Biochemist: The target is Cmr5, a CRISPR type III-B protein from Campylobacterales: MSKARIEKYIPEAIKVLNASFSDGIIPKAYNGYISSFGASIVQSGLKPTLALFENKNAQTKEDKSYLSKLILKILPNTQGESLLYYVLENQAKEELLKEEIIDIAIALKLSIRTFKLKD

The starting binder is a nanobody: EVQLVESGGGLVQAGGSLRLFCAASGFTVSDVLMAWLRQAPGKRREWVALILTDGETYYAKSVKDRFTISRDNAKNTVSLQMNSLKPEDTAIYFCAKFHVGPEDPDVSWGQGTQVTVSS

Co-folded model of the target and the binder:
């Protein structure tokens, strides 16, 4: 199930990455952010991870909240600027969203490899 | 061992056609997501076409309606039919296999085949 769903997200992930990084170059930090995002969901859960990544006061080289924004754009039939708020508004299906968000993160990790990464 | 070998590249005049082939070994092409990507000198590597395990296909906007990805399960190959070629299609073309799964997702590449479109 999750393999087939990951596959289905790859075309949309590529489209979103192209639109978001129009020169085709993605900051290398996002490769690490995607990996730590997935690990954090497994270790700490979905909502704590989204709260951490969407923390506007974080002192990071690149904006971690942009990763969750990319994921929100890939999720079908969504709108808004915050994946955390979307999850909070849809708590009845949080376990389904957790599975979808993890699959999208894997699709992003694969798709980002088709782009040039900058230091 | 996974191997991907591209062939069929060459020099062709603008408006012409060319068919690329990707011979795969170590896996079955219908069991995985397969892709064609390309990289022109001085430009980013960009995706061209995808074929999913269920046979669904996707194309970059720049090649849609001119290029067709297909697979031949009997020969374990993936091909790219390229029609109405333009000078901007000049690039090294790569066949890629997406390893889609929770355990070590990755992309495997071939060595590439050169396509040159002259005006």
């Amino acid at each position: 199930m999750s393999k087939a769903r990951i596959e289905k997200y790859i075309p949309e992930a590529i489209k979103v990455l192209n639109a978001s990084f129009s020169d085709g170059i993605i900051p290398k930090a996002y490769n690490g952010y995607i990996s730590s995002f997935g690990a954090s969901i497994v270790q700490s859960g979905l909502k704590p991870t989204l709260a951490l990544f969407e923390n506007k006061n974080a002192q990071t080289k690149e904006d971690k909240s942009y990763l969750s924004k990319l994921i929100l754009k890939i999720l079908p039939n969504t709108q808004g600027e915050s994946l955390l708020y979307y999850v909070l508004e849809n708590q009845a299906k949080e376990e389904l969203l957790k599975e979808e968000i993890i699959d999208i993160a894997i699709a992003l990790k694969l798709s980002i490899r088709t782009f040039k990464l900058k230091d | 061992e996974v191997q991907l070998v591209e062939s069929g590249g060459g020099l062709v005049q603008a408006g012409g056609s060319l068919r690329l082939f990707c011979a795969a070994s170590g896996f079955t092409v219908s069991d995985v997501l397969m892709a064609w990507l390309r990289q022109a000198p001085g430009k980013r590597r960009e995706w061209v076409a995808l074929i999913l395990t269920d046979g669904e296909t996707y194309y970059a906007k720049s090649v849609k309606d001119r290029f067709t990805i297909s697979r031949d399960n009997a020969k374990n190959t993936v091909s790219l039919q390229m029609n109405s070629l333009k000078p901007e299609d000049t690039a090294i073309y790569f066949c890629a296999k997406f390893h889609v799964g929770p355990e070590d997702p990755d992309v495997s590449w071939g060595q590439g085949t050169q396509v040159t479109v002259s005006s």

Numbering each chain sequentially, where do they meet?

Structural biologist: On a mostly helical surface. Binder L33 and F98 rest on target I10, while CDR3 covers target I6, I106 and L110. CDR2 meets the charged target residues E7 and K8, and the framework touches target I14 and T114. Every structure and binding outcome here is computed, and none is measured.

Biochemist: What is the expected outcome of L33K+H99F?

Structural biologist: Probably greatly diminished binding. Binder L33 lies against target E7 and I10, while H99 grazes target L110. The candidate has no reliable pose, but burying lysine's charge beside an isoleucine may be costly.

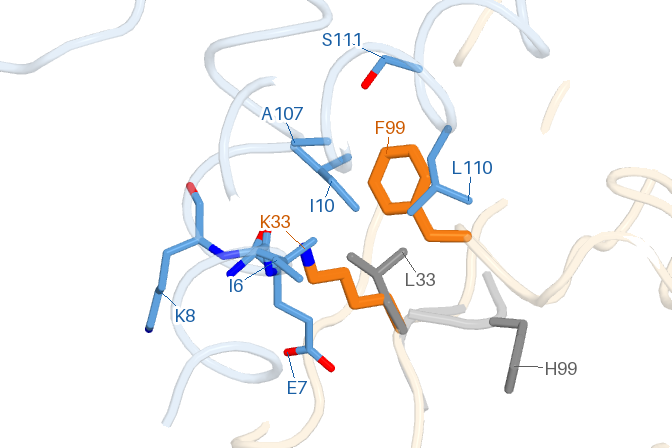
L33K+H99F overlaid on the earlier pose near target E7, I10 and L110, with old side chains gray, new ones orange and target residues blue. Dashes in these pictures mark polar contacts in a single prediction; the description keeps to bonds found in a majority of the models.

Biochemist: Is Y58H+D106N a gain, a loss or neutral?

Structural biologist: A predicted gain, making it the best design so far. Histidine keeps tyrosine's contact with target P11, and asparagine replaces a salt bridge to target R113 with a hydrogen bond. Binder W47 picks up target K15, while P105 leaves target I106. These contacts don't clearly explain the gain.

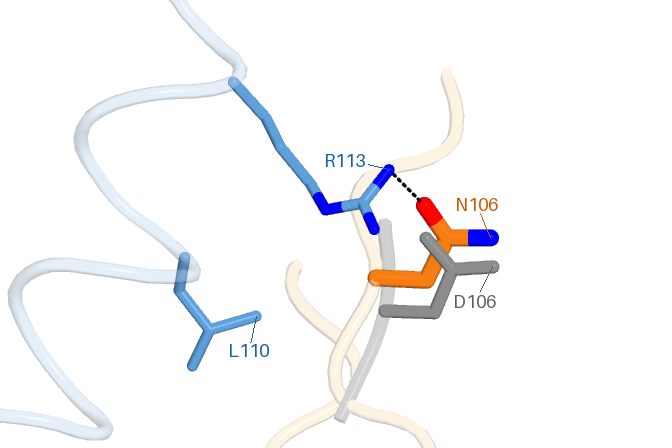
D106N beside target L110 and R113.

Biochemist: True or false: L52F+F98Y binds less tightly than the best design so far.

Structural biologist: True, far less tightly by prediction. Binder L52 touches target E7 and K8, and F98 sits against target I10, L110 and T114. No dependable pose emerges; the larger ring at 52 or the added hydroxyl at 98 may fit poorly.

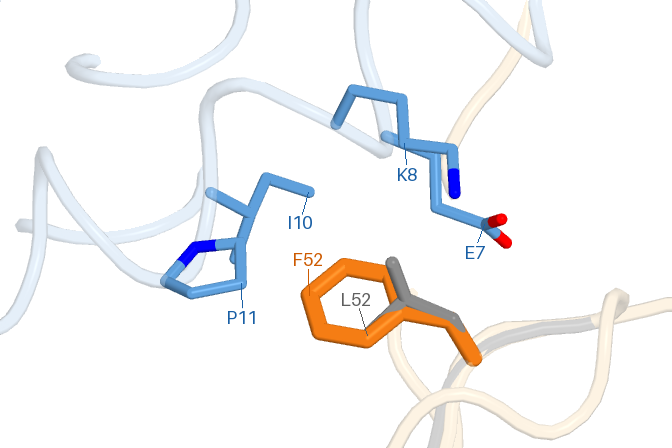
L52F overlaid on the earlier pose near target E7, K8 and P11.

Biochemist: Would L52F+F98L+P105R+V107I outcompete the best design so far?

Structural biologist: No, it is expected to lose badly, and its placement is uncertain. Besides altering 52 and 98, it changes binder P105, on target L110, and V107, on target R113. Hydrophobic packing may suffer, but no single substitution can be blamed.

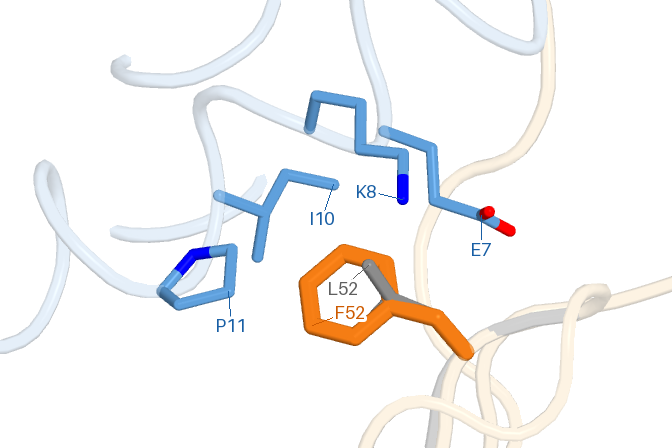
L52F superimposed on the earlier pose beside target E7, K8 and I10.

Biochemist: Is D31Q+V100E+P102I+N106Q a stronger binder?

Structural biologist: No, it is predicted to be much weaker, with no settled pose. Binder D31 and P102 have no steady contacts to lose, while N106 hydrogen-bonds to target R113. I suspect V100E, which puts a charge where valine meets target K3, I6 and L110.

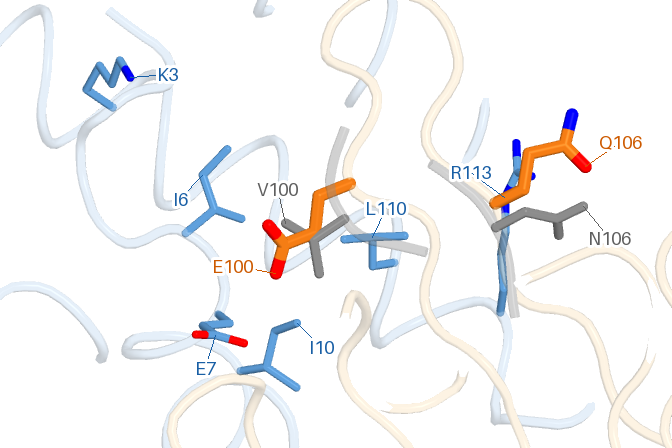
V100E+N106Q near target I6, L110 and R113.

Biochemist: What is the net effect of P102R+V107I?

Structural biologist: A net gain in predicted binding, and both carry forward. Unlike proline, binder R102 forms salt bridges with target E99 and D103, hydrogen-bonds to that glutamate's backbone and lies along target I102 and I106. Arginine's long stem and charged tip seem suited to this patch, despite target R5 nearby. Binder I107 keeps target R113 and adds L110, so it may contribute too.

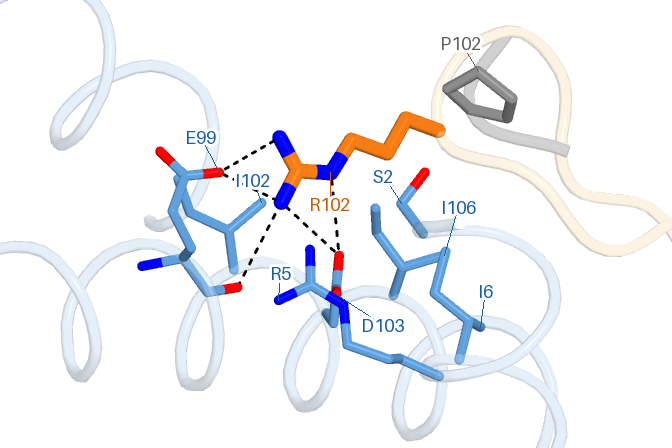
P102R among target R5, E99, I102, D103 and I106.

Biochemist: What should we expect from D54W+I107Y?

Structural biologist: Probably sharply diminished binding. Bulky aromatics replace binder D54, which pairs with target K8, and I107, which touches target L110 and R113. Crowding is possible, though there is no trustworthy pose to show it.

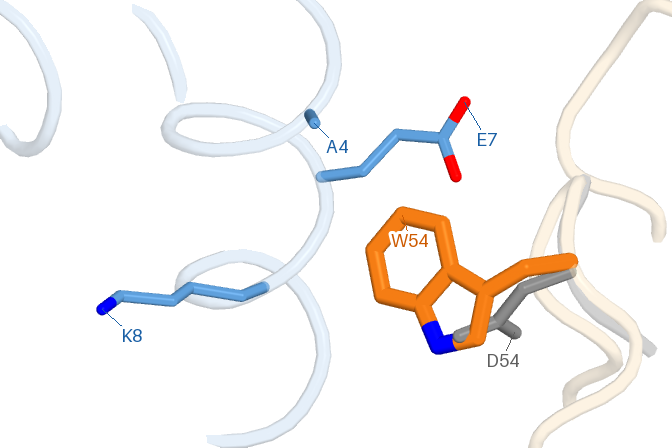
D54W near target A4, E7 and K8.

Biochemist: How would you label L52K+F98L: gain, loss or neutral?

Structural biologist: A large predicted loss, without a reliable pose. Lysine at 52 may be repelled by target K8, and leucine may cover target I10, L110 and T114 less fully than phenylalanine.

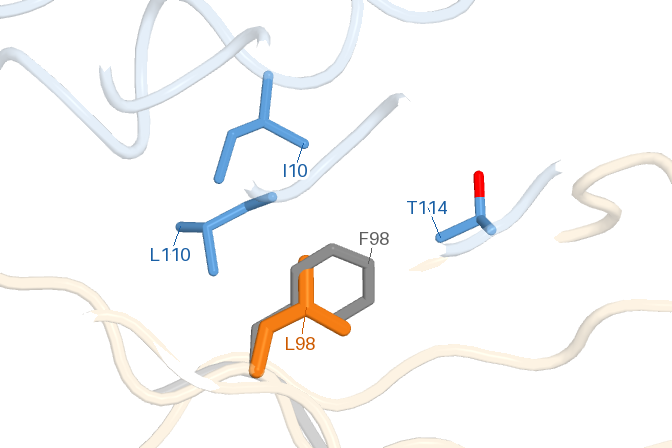
F98L beside target I10, L110 and T114.

Biochemist: True or false: T53Y+N106W binds less tightly than the best design so far.

Structural biologist: True, modelled binding falls steeply. Binder T53 hydrogen-bonds to target E7, while N106 now only brushes target L110 and R113. The new arrangement is unresolved, but large rings could disrupt either spot.

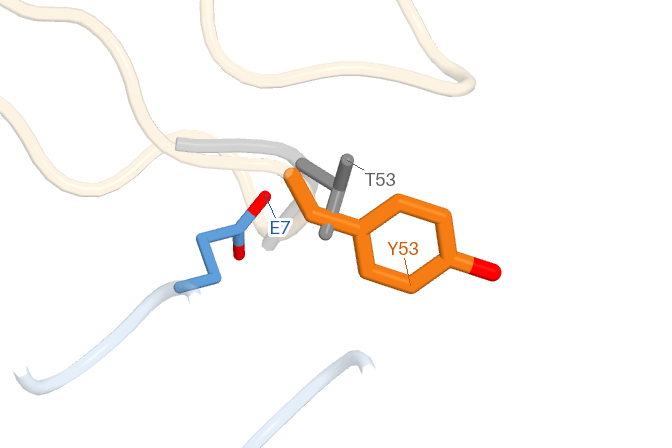
T53Y overlaid on the earlier pose beside target E7.

Biochemist: Would L33R+R102L outcompete the best design so far?

Structural biologist: No, it is predicted to lose heavily, with no convincing pose. Leucine cannot make arginine's salt bridges to target E99 and D103, and position 33 again brings a charge toward target I10. Either could hurt.

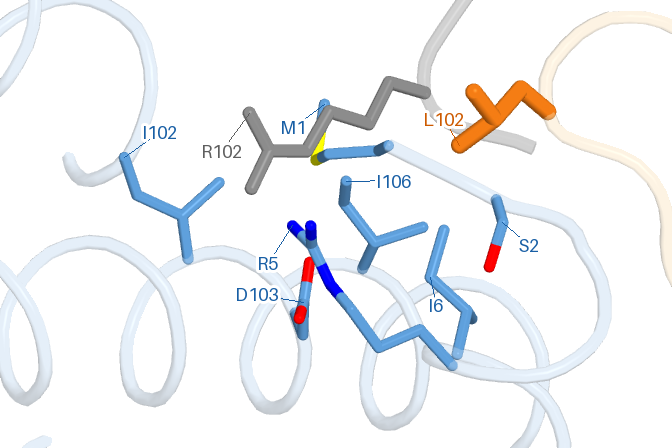
R102L near target I102, D103 and I106.

Biochemist: Is V32Y+H99N+V100T+G101T a stronger binder?

Structural biologist: Yes, stronger by prediction, and all four carry forward. Binder Y32 and T101 both rest against target K3, where their predecessors hardly touch the target. T100, similar in shape to valine but polar, keeps target I6, E7 and L110 while hydrogen-bonding to the backbone of K3. Binder position 99 still only grazes target L110. Closer engagement of K3 may explain the gain.

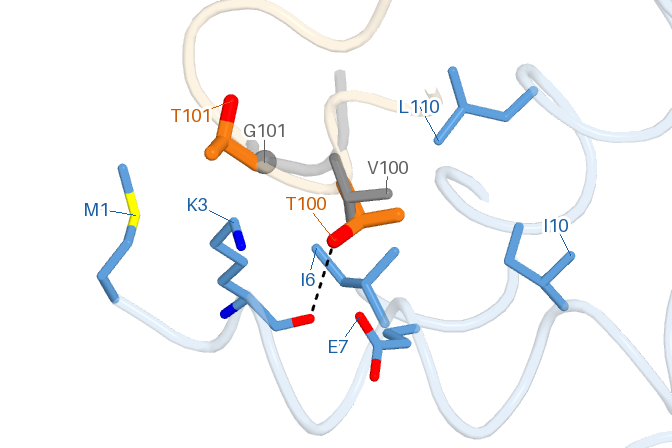
V100T+G101T near target K3, I6, E7 and L110.

Biochemist: What net effect does D54E+R102Y have?

Structural biologist: A large net loss in computed binding. Tyrosine packs broadly and hydrogen-bonds to target R5 and D103, but the salt bridges to target E99 and D103 disappear. Binder positions 54 and 56 also lose theirs to target K8. Extra packing apparently cannot compensate.

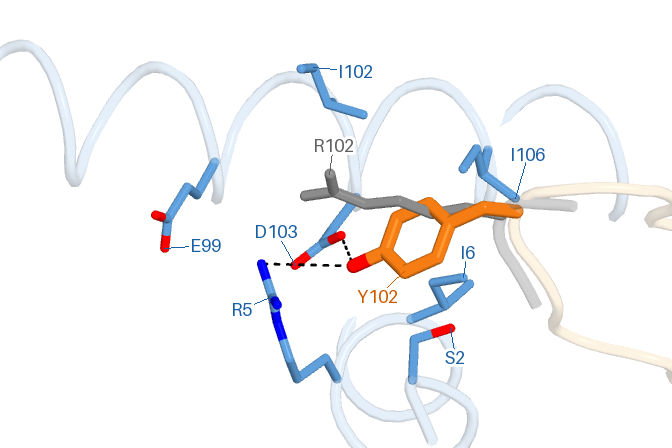
R102Y among target R5, E99, D103 and I106.

Biochemist: What outcome is expected for T53S+D54S?

Structural biologist: Probably unchanged binding, so neither is kept. Binder S53 preserves the hydrogen bonds to target E7. Positions 54 and 56 lose their salt bridges to target K8, but S54 also removes a negative charge near E7. Those effects may cancel, or the bridges may matter little.

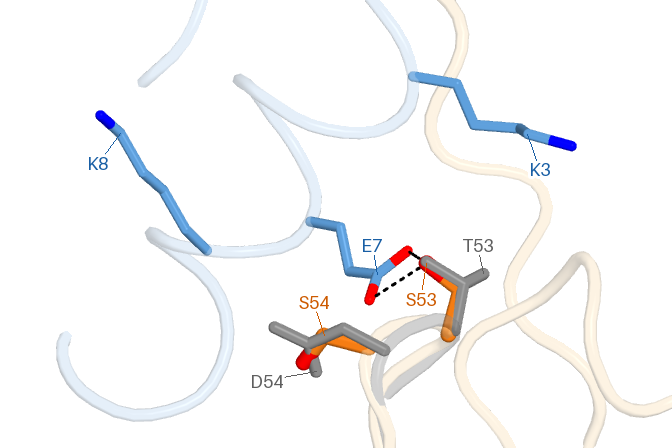
T53S+D54S beside target K3, E7 and K8.

Biochemist: Gain, loss or neutral for L50M+L52V+H58Y+R102Q?

Structural biologist: A large predicted loss. Binder M50 adds target I10, V52 loses target K8, Y58 stays on target P11, and F98 slips off target L110. Glutamine hydrogen-bonds to target D103 but cannot form salt bridges, again suggesting that arginine's charge matters.

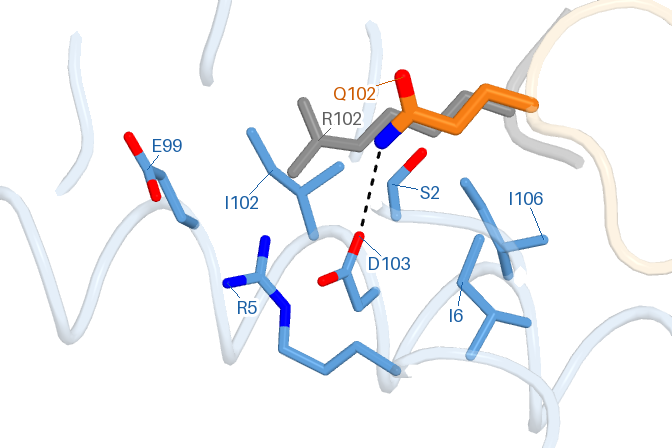
R102Q near target S2, E99, D103 and I106.

Biochemist: True or false: L50V+L52R binds less tightly than the best design so far.

Structural biologist: True, it is predicted to bind less tightly. The shorter valine no longer reaches target P11 and I14. Binder R52 touches target E7 but not K8, which also loses its salt bridges. Lost packing and charge repulsion are plausible causes.

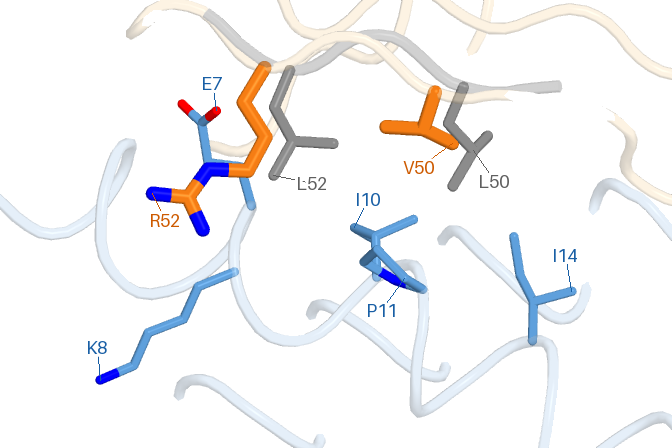
L50V+L52R near target E7, K8, P11 and I14.

Biochemist: Would T100Y+R102Y outcompete the best design so far?

Structural biologist: No, it is expected to fall far behind. Binder Y100 hydrogen-bonds to target E7 instead of the K3 backbone and leaves target I6. Y102 retains only target I106, so losing the acidic patch probably contributes.

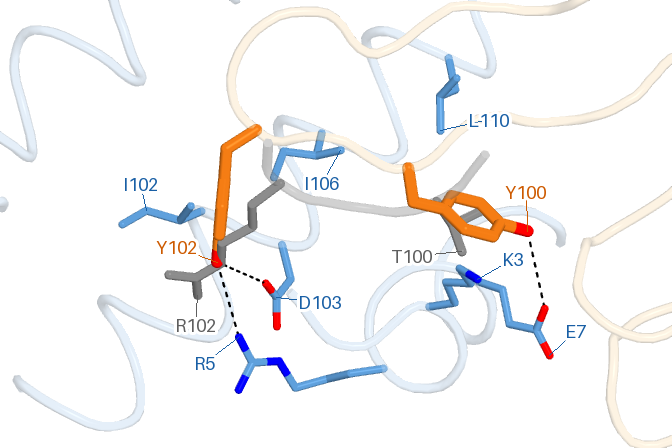
T100Y+R102Y near target K3, E7, D103 and I106.

Biochemist: Which design is best overall?

Structural biologist: The one carrying V32Y+Y58H+H99N+V100T+G101T+P102R+D106N+V107I. It is predicted to bind far better than the start, with a confidently modelled interface: EVQLVESGGGLVQAGGSLRLFCAASGFTVSDYLMAWLRQAPGKRREWVALILTDGETHYAKSVKDRFTISRDNAKNTVSLQMNSLKPEDTAIYFCAKFNTTREDPNISWGQGTQVTVSS

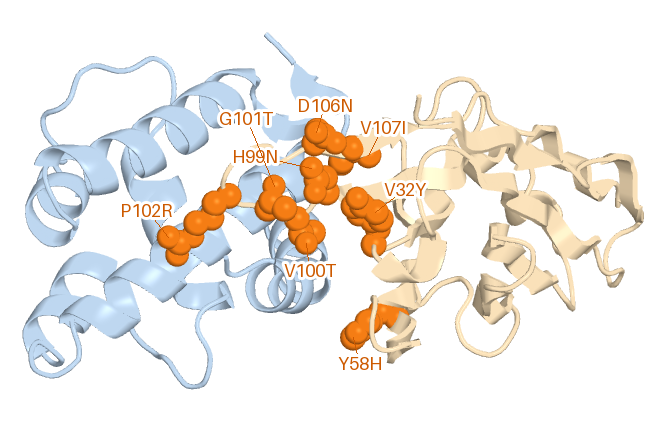
The final complex, with the target pale blue, the binder pale orange and substituted side chains as orange spheres.

Biochemist: What does this target want from a binder?

Structural biologist: The predictions favor a hydrophobic center: binder L33, L50 and F98 over target I10, P11, I14 and L110, flanked by binder L52 and I107. Around it, they favor arginine at binder 102 for target E99 and D103, a small hydroxyl side chain at 53 for target E7, and binder Y32, T100 and T101 around target K3.

They disfavor candidates that replace binder R102 or F98, put positive charge at 33 or 52, shorten L50, or bring large aromatics to 52, 53 or 54. Because the substitutions always come in groups, each single-position preference remains an inference.